# Designing a minibinder against CutA

The target is the cation tolerance protein CutA from Gammaproteobacteria.

Target sequence: MTKAILILCSCPGQIAAEQLAKTLVDSKYAACVTILPTVTSVYRWNDSIETANESLLLIKTNSKHYQALEDTIKQQHPYAIPEIIALPIEHGLASYLSWIEQCTDL

Starting binder: SSAVARERAMNLISNLLAVAEESDDPERVRQAYDEIRTIIRRLLREFPDDPEVRRMAEVVLGLVDYLEALRQ

Predicted starting complex, target first:
């Protein structure tokens, strides 16, 4: 296990995703954000199966910033219940993991 | 509360309207309008019985449809 985490966060589309990504990197709460520009989200809402086209953020950061990152996303995100889930990064290239730490050293 | 959610949604919607107004790229304009619709649909689902959300949705979707039609 490393100190690095991958956070998944969906957005209404690419423009919103790019703006949020820039906020997270500029604040140093994230080292890097990769954007999948078009994903299909399928979910049940009340008694209906719904489909939405969205964008997905893959956020790479140090686990110590999770709560600050979650708070920042919630303030900017247009959804009342945004998708924000974290996965531990078990292994990674050592130089890349060091770079994540440097980028997020607050 | 829907008040905080409506404020956050309108902040992003206003920004997306500005992106569309200032862009010369038809694809980026279309993306901005589609993102506004996605936000509104989500807000209506999160607050299905809220008259303020319904009013906001009617105004914003009508405006976006009108603006998109002008560019046709």
């Amino acid at each position: 296990m490393t100190k690095a985490i991958l956070i998944l966060c969906s957005c209404p589309g690419q423009i919103a995703a790019e703006q949020l990504a820039k906020t997270l990197v500029d604040s140093k709460y994230a080292a890097c954000v990769t954007i999948l520009p078009t994903v299909t989200s399928v979910y049940r809402w009340n008694d209906s199966i719904e489909t939405a086209n969205e964008s997905l953020l893959l956020i790479k950061t140090n686990s110590k910033h999770y709560q600050a990152l979650e708070d920042t996303i919630k303030q900017q995100h247009p959804y009342a219940i945004p998708e924000i889930i974290a996965l531990p990064i078990e292994h990674g290239l050592a130089s890349y993991l060091s770079w994540i730490e440097q980028c997020t050293d607050l | 509360s829907s008040a905080v959610a409506r404020e956050r949604a309108m902040n992003l919607i206003s920004n997306l309207l500005a992106v569309a107004e200032e862009s010369d790229d038809p694809e980026r304009v279309r993306q901005a309008y589609d993102e506004i619709r996605t936000i509104i649909r989500r807000l209506l689902r999160e607050f299905p019985d809220d008259p303020e959300v319904r009013r906001m949705a009617e105004v914003v979707l009508g405006l976006v449809d009108y603006l998109e039609a002008l560019r046709q």

All structures and changes in binding described here are predicted, not measured.

## 1. Val19Ala and Glu35Asp

What's the verdict on editing the starting binder, our first template, with Val19Ala and Glu35Asp? Unfavorable: weaker predicted binding.

Val19, in the binder's first helix, rests against target Ile15, which alanine only grazes. Glu35, in the second helix, hydrogen-bonds to the backbone of target Gln14, Ile15 and Ala16. The shorter aspartate loses the Gln14 bond and the packing against target Pro12 and Ile15. Either shortening could be responsible, and the template stays.

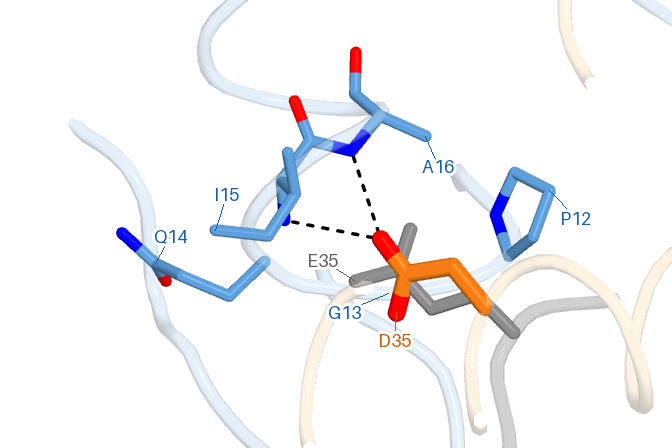
Glu35Asp beside target Pro12 through Ala16, with the old side chain gray, the new one orange and target residues blue. Here and below, any dashes link polar atoms that lie close in one sampled model; the description keeps to bonds found in a majority of the models.

## 2. Ile39Val, Arg42Ser and Arg45Val

Is a mutant with Ile39Val, Arg42Ser and Arg45Val a weaker or stronger partner? Much weaker, the prediction suggests.

In the second helix, Val39 keeps isoleucine's contacts with target Pro12 and Pro78. Ser42, however, loses arginine's hydrogen bond to the target's Ile81 backbone, and Val45 gives up a salt bridge with target Glu50. The lost arginines are the likelier cause, though their effects cannot be separated here.

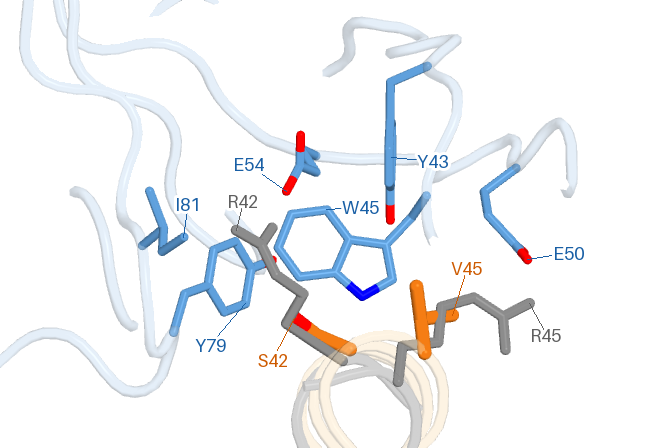
Arg45Val and Arg42Ser with target Tyr43, Trp45, Glu50, Glu54, Tyr79 and Ile81.

## 3. Ala32Met and Ile39Met

How should the Ala32Met and Ile39Met mutant rank against the template? Below it in predicted binding.

Ala32, in the second helix, brushes target Ile15, while methionine finds no lasting contact. Met39 still meets both target prolines, but binder Val19 and Arg28 lose their hold on Ile15. The longer side chains may disturb the fit nearby.

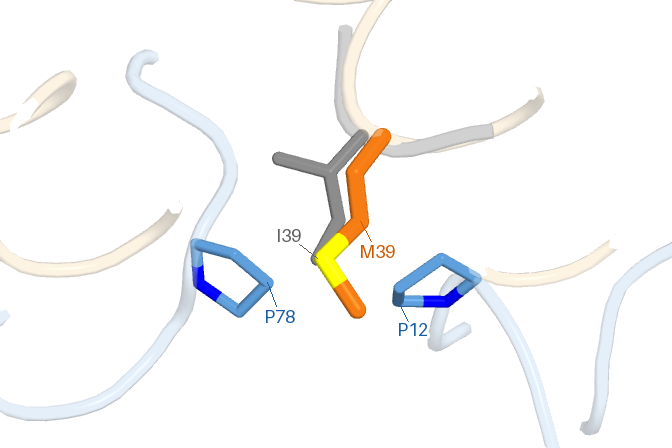
Ile39Met with target Pro12 and Pro78.

## 4. Leu16Gln, Arg45Asn and Glu46Tyr

What do Leu16Gln, Arg45Asn and Glu46Tyr do to binding? They are predicted to weaken it greatly.

The mutant has no reliable docked position, so only the old contacts can guide us. Leu16, in the first helix, offers target Ile15 a nonpolar surface, and Arg45 pairs with target Glu50. Glu46, late in the second helix, hydrogen-bonds to the backbone of target Ala80 and Ile81. Each replacement changes the chemistry behind these contacts.

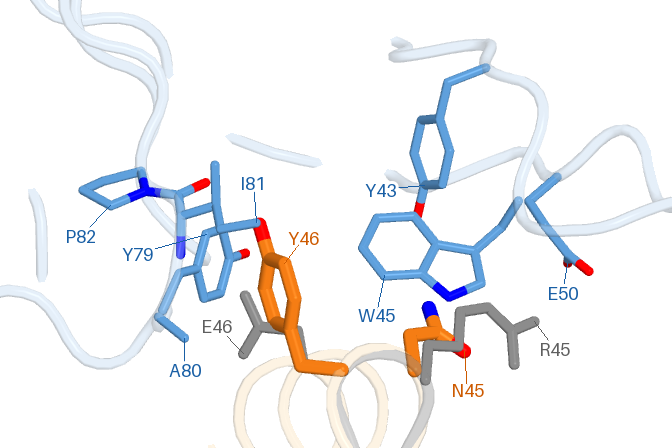
Glu46Tyr and Arg45Asn overlaid on the template's pose, near target Trp45, Glu50, Ala80 and Ile81.

## 5. Leu12Met and Glu35Arg

Do Leu12Met and Glu35Arg improve binding, or are they a liability? Together they are a severe predicted liability.

Again the placement is uncertain. Leu12, in the first helix, normally lies against target Ala16 and Pro78, and methionine is a fairly mild substitute. Glu35 faces the start of a target helix, where exposed backbone NH groups welcome a negative hydrogen-bond acceptor. Arginine is a positive donor, which makes it the stronger suspect.

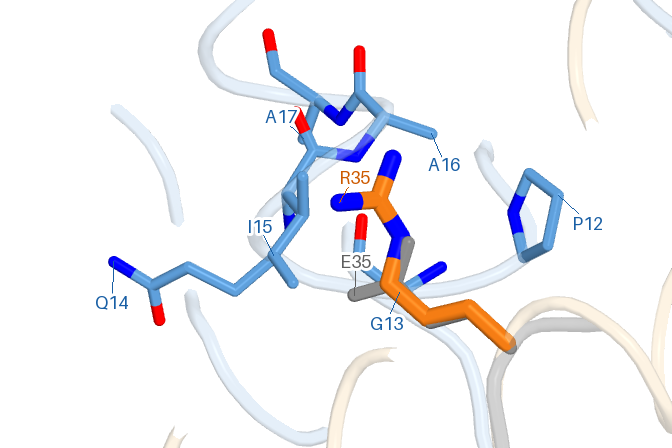
Glu35Arg overlaid on the template's pose, beside target Pro12 through Ala17.

## 6. Ser14Gly and Glu35Asp

True or false: a mutant with Ser14Gly and Glu35Asp would outperform the template. False, it is expected to bind more weakly.

Binder position 14 makes no stable target contact with either residue, though glycine can loosen a helix. This time Asp35 keeps glutamate's backbone bonds but again loses the packing against target Pro12 and Ile15. Glutamate's extra length may therefore matter as well as its charge.

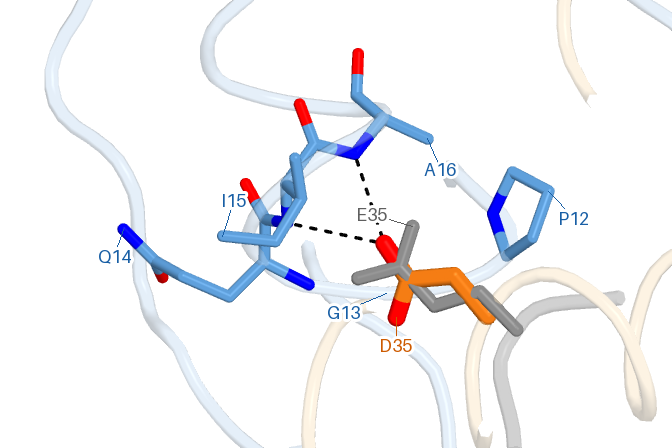
Glu35Asp with target Pro12 through Ala16.

## 7. Val19Asn

What's the verdict on Val19Asn alone? Unfavorable: the modelled binding is weaker.

Valine sits snugly against target Ile15, whereas asparagine only skims it and gains no hydrogen bond to the target. Isoleucine's hydrocarbon side chain probably needs a nonpolar neighbor large enough to reach it.

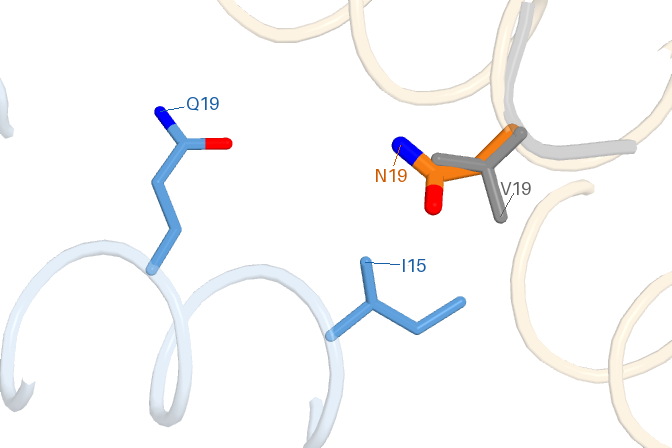
Val19Asn with target Ile15 and Gln19.

## 8. Asn15Ser, Ile39Val and Leu70Ala

Is a mutant with Asn15Ser, Ile39Val and Leu70Ala a weaker or stronger partner? Stronger, the prediction suggests.

Ser15, in the first helix, preserves asparagine's hydrogen bond to target Gln19, and Val39 stays against target Pro12 and Pro78. Position 70, in the third helix, has no lasting target contact before or after. The contacts do not explain the gain. All three edits enter the template.

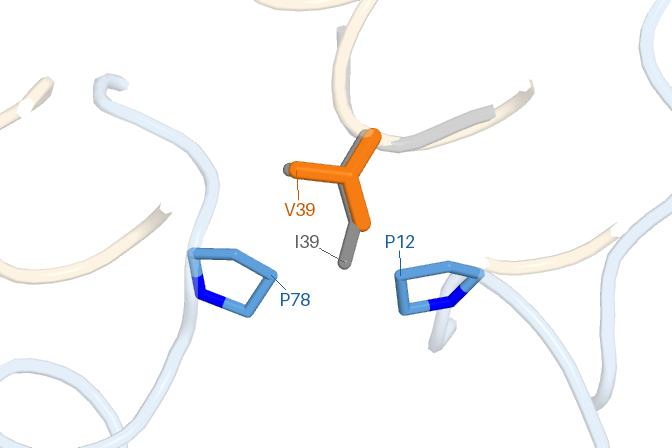
Ile39Val with target Pro12 and Pro78.

## 9. Ala9Leu, Glu35Arg and Arg45His

How should the Ala9Leu, Glu35Arg and Arg45His mutant rank against the new template? Far below it in predicted binding.

No dependable complex emerges. Leucine adds bulk where Ala9, in the first helix, just reaches target Pro78. Histidine is shorter than Arg45 and mostly uncharged, so it is a doubtful partner for target Glu50. Arg35 recurs from mutant 5, deepening the suspicion without isolating it.

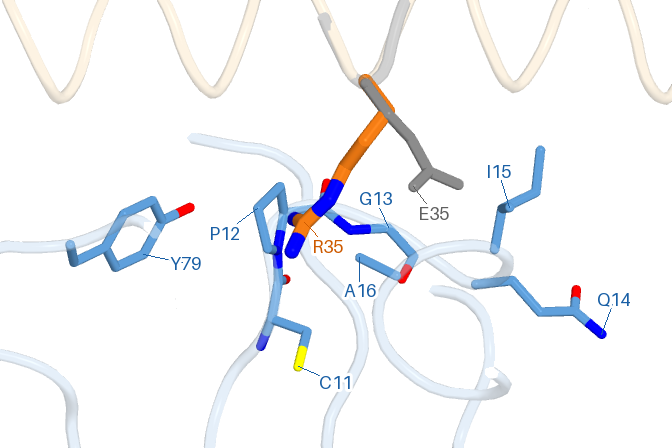
Glu35Arg overlaid on the template's pose, with target Cys11 through Ala16 and Tyr79.

## 10. Glu35Ala

What does Glu35Ala do to binding? It is predicted to weaken it.

Alanine makes none of the hydrogen bonds to the backbone of target Gln14, Ile15 and Ala16, leaving only a faint touch on Pro12. This lone edit shows that the glutamate contributes, probably by capping the target helix. The milder loss than in the Arg35 mutants hints that a bulky positive group is worse than a gap.

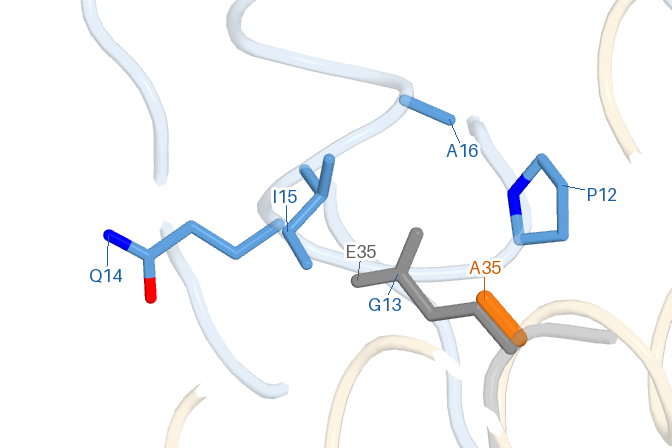
Glu35Ala with target Pro12 through Ala16.

## 11. Arg42Ser

Does Arg42Ser improve binding, or is it a liability? It is a major liability in the prediction.

Serine still touches target Tyr79 but loses the bond to the Ile81 backbone. Binder Glu46, a helical turn away, also loses its Ile81 bond and its packing against target Trp45 and Tyr79. Arg42 thus seems both to grip the target and to position its neighbor. This edit could account for much of the loss in mutant 2.

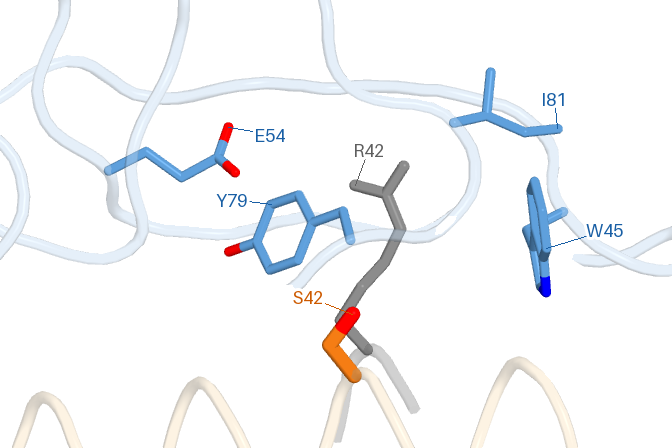
Arg42Ser with target Trp45, Glu54, Tyr79 and Ile81.

## 12. Ser15Arg and Glu46Asp

True or false: a mutant with Ser15Arg and Glu46Asp would outperform the template. False, its computed binding is weaker.

Arg15 keeps the hydrogen bond to target Gln19 and adds packing there. Asp46 merely rests against target Ala80, losing the backbone bonds to Ala80 and Ile81 and the contacts with Trp45 and Tyr79. The charge is unchanged, so shorter reach is the plausible problem.

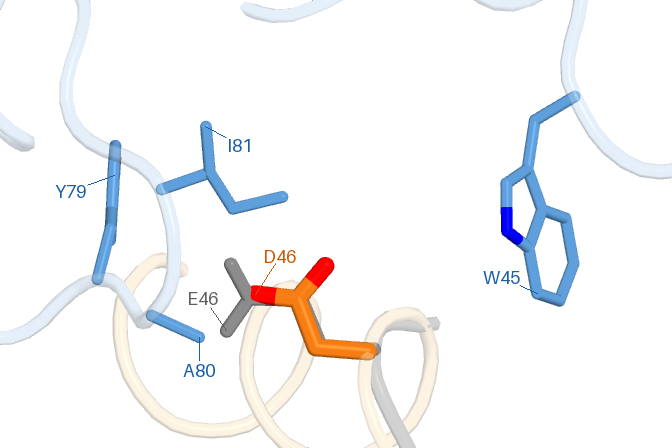
Glu46Asp with target Trp45, Tyr79, Ala80 and Ile81.

## 13. Glu35Asp and Glu46Asp

What's the verdict on pairing Glu35Asp with Glu46Asp? Unfavorable: weaker binding is expected.

Asp35 loses target Pro12 and the bond to Gln14. Asp46 holds the target's Ala80 backbone but lets go of Trp45, Tyr79 and Ile81. Binder Arg42 gains a salt bridge with target Glu54, apparently too little to make up for the shortened acids.

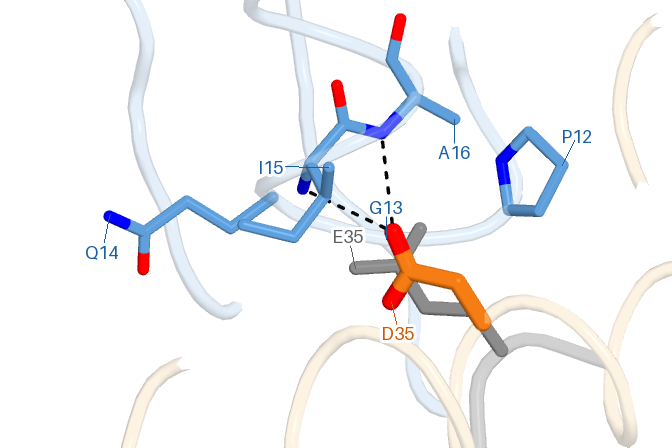
Glu35Asp with target Pro12 through Ala16.

## 14. Ala5Val

Is the Ala5Val mutant a weaker or stronger partner? Stronger, according to the prediction.

Ala5, early in the first helix, only grazes target Pro78, while valine settles against Ala80. Nearby, binder Arg8 adds hydrogen bonds to the backbone of target His77 and Tyr79. The larger nonpolar group probably seats this end of the helix better against the target loop. Val5 joins the template.

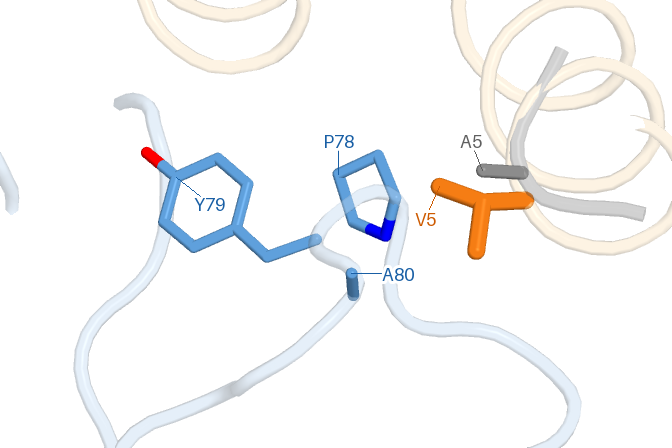
Ala5Val with target Pro78, Tyr79 and Ala80.

## 15. Arg8Tyr, Ala32Leu and Glu46Leu

How should the Arg8Tyr, Ala32Leu and Glu46Leu mutant rank against this template? Far below it in predicted binding.

The docking is too uncertain to read new contacts. Tyrosine is unlikely to reproduce Arg8's bonds to the backbone of target Lys74, His77 and Tyr79, and leucine's side chain cannot make Glu46's hydrogen bonds. Leu32 also adds bulk near target Ile15. Any of these could contribute.

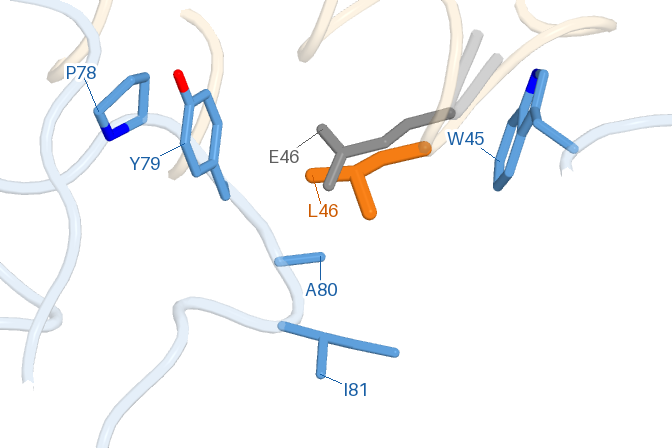
Glu46Leu overlaid on the template's pose, with target Trp45 and Pro78 through Ile81.

## 16. Leu43Phe, Arg45Asn and Glu46Ile

What do Leu43Phe, Arg45Asn and Glu46Ile do to binding? They sharply weaken it in the model.

Phe43, in the second helix, only brushes target Pro78, as leucine does. Asn45 keeps a backbone-mediated bond with target Trp45 but loses the Glu50 salt bridge and a hydrogen bond to target Tyr43. Ile46 touches only Trp45, abandoning the target's Tyr79 to Ile81 stretch. These polar losses probably drive the drop.

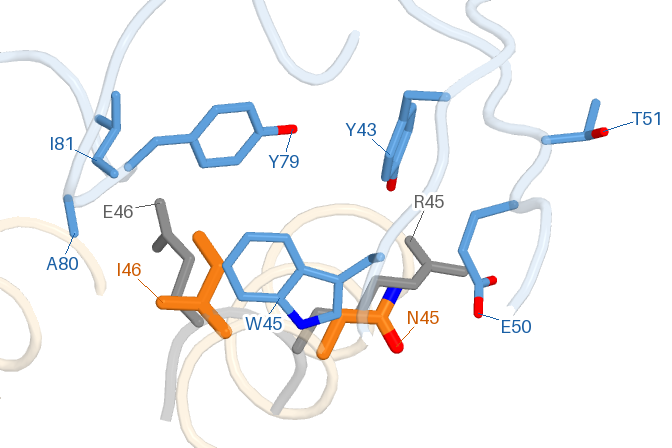
Arg45Asn and Glu46Ile with target Tyr43, Trp45, Glu50 and Tyr79 through Ile81.

## 17. Val4Glu and Leu43Asn

Do Val4Glu and Leu43Asn improve binding, or are they a liability? They improve predicted binding.

Position 4, in the first helix, has no stable target contact either way. Asn43 replaces leucine's glancing touch with a hydrogen bond to the target's Pro78 backbone, and binder Arg8 gains contact with target Gln76. The new bond is an appealing explanation, though Glu4 may also help. Both edits are kept.

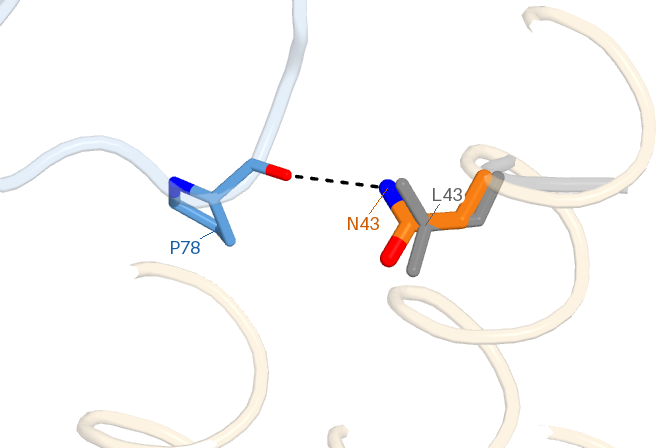
Leu43Asn with target Pro78.

## What the target wants

The best design carries Val4Glu, Ala5Val, Asn15Ser, Ile39Val, Leu43Asn and Leu70Ala. It has a confidently modelled interface and is predicted to bind far better than the start.

Final binder: SSAEVRERAMNLISSLLAVAEESDDPERVRQAYDEIRTVIRRNLREFPDDPEVRRMAEVVLGLVDYLEAARQ

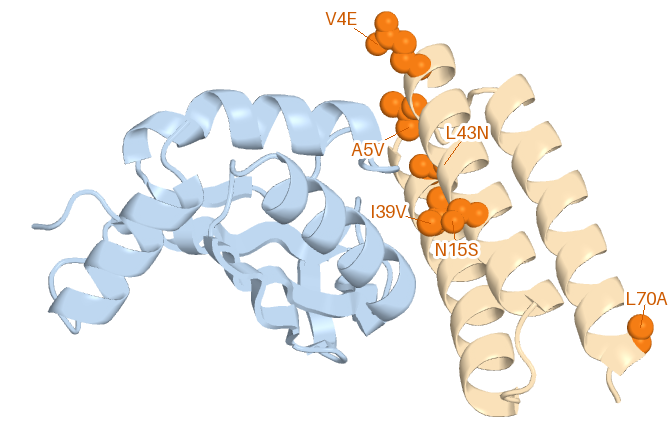
The final complex, with the target pale blue, the binder pale orange and side chains that differ from the start as orange spheres.

The predictions favor long, charged side chains that reach the target's exposed backbone. On the binder, keep Glu35 at the start of the helix bearing target Gln14, and keep Arg42 and Glu46 against the loop around target Ile81. Lone edits support Glu35 and Arg42. The case for Glu46, for Arg8 along the target's backbone and for Arg45 opposite target Glu50 rests on combined edits.

Around these anchors, the predictions favor modest nonpolar side chains: Val5 against target Ala80, Val19 against Ile15 and Val39 against Pro12 and Pro78. Small polar residues appear to suit binder positions 15 and 43, facing target Gln19 and the Pro78 backbone.

Avoid shortening the glutamates, replacing the arginines or making position 19 polar. With less certainty, avoid positive charge at 35, hydrophobic residues at 46 and extra bulk at 32.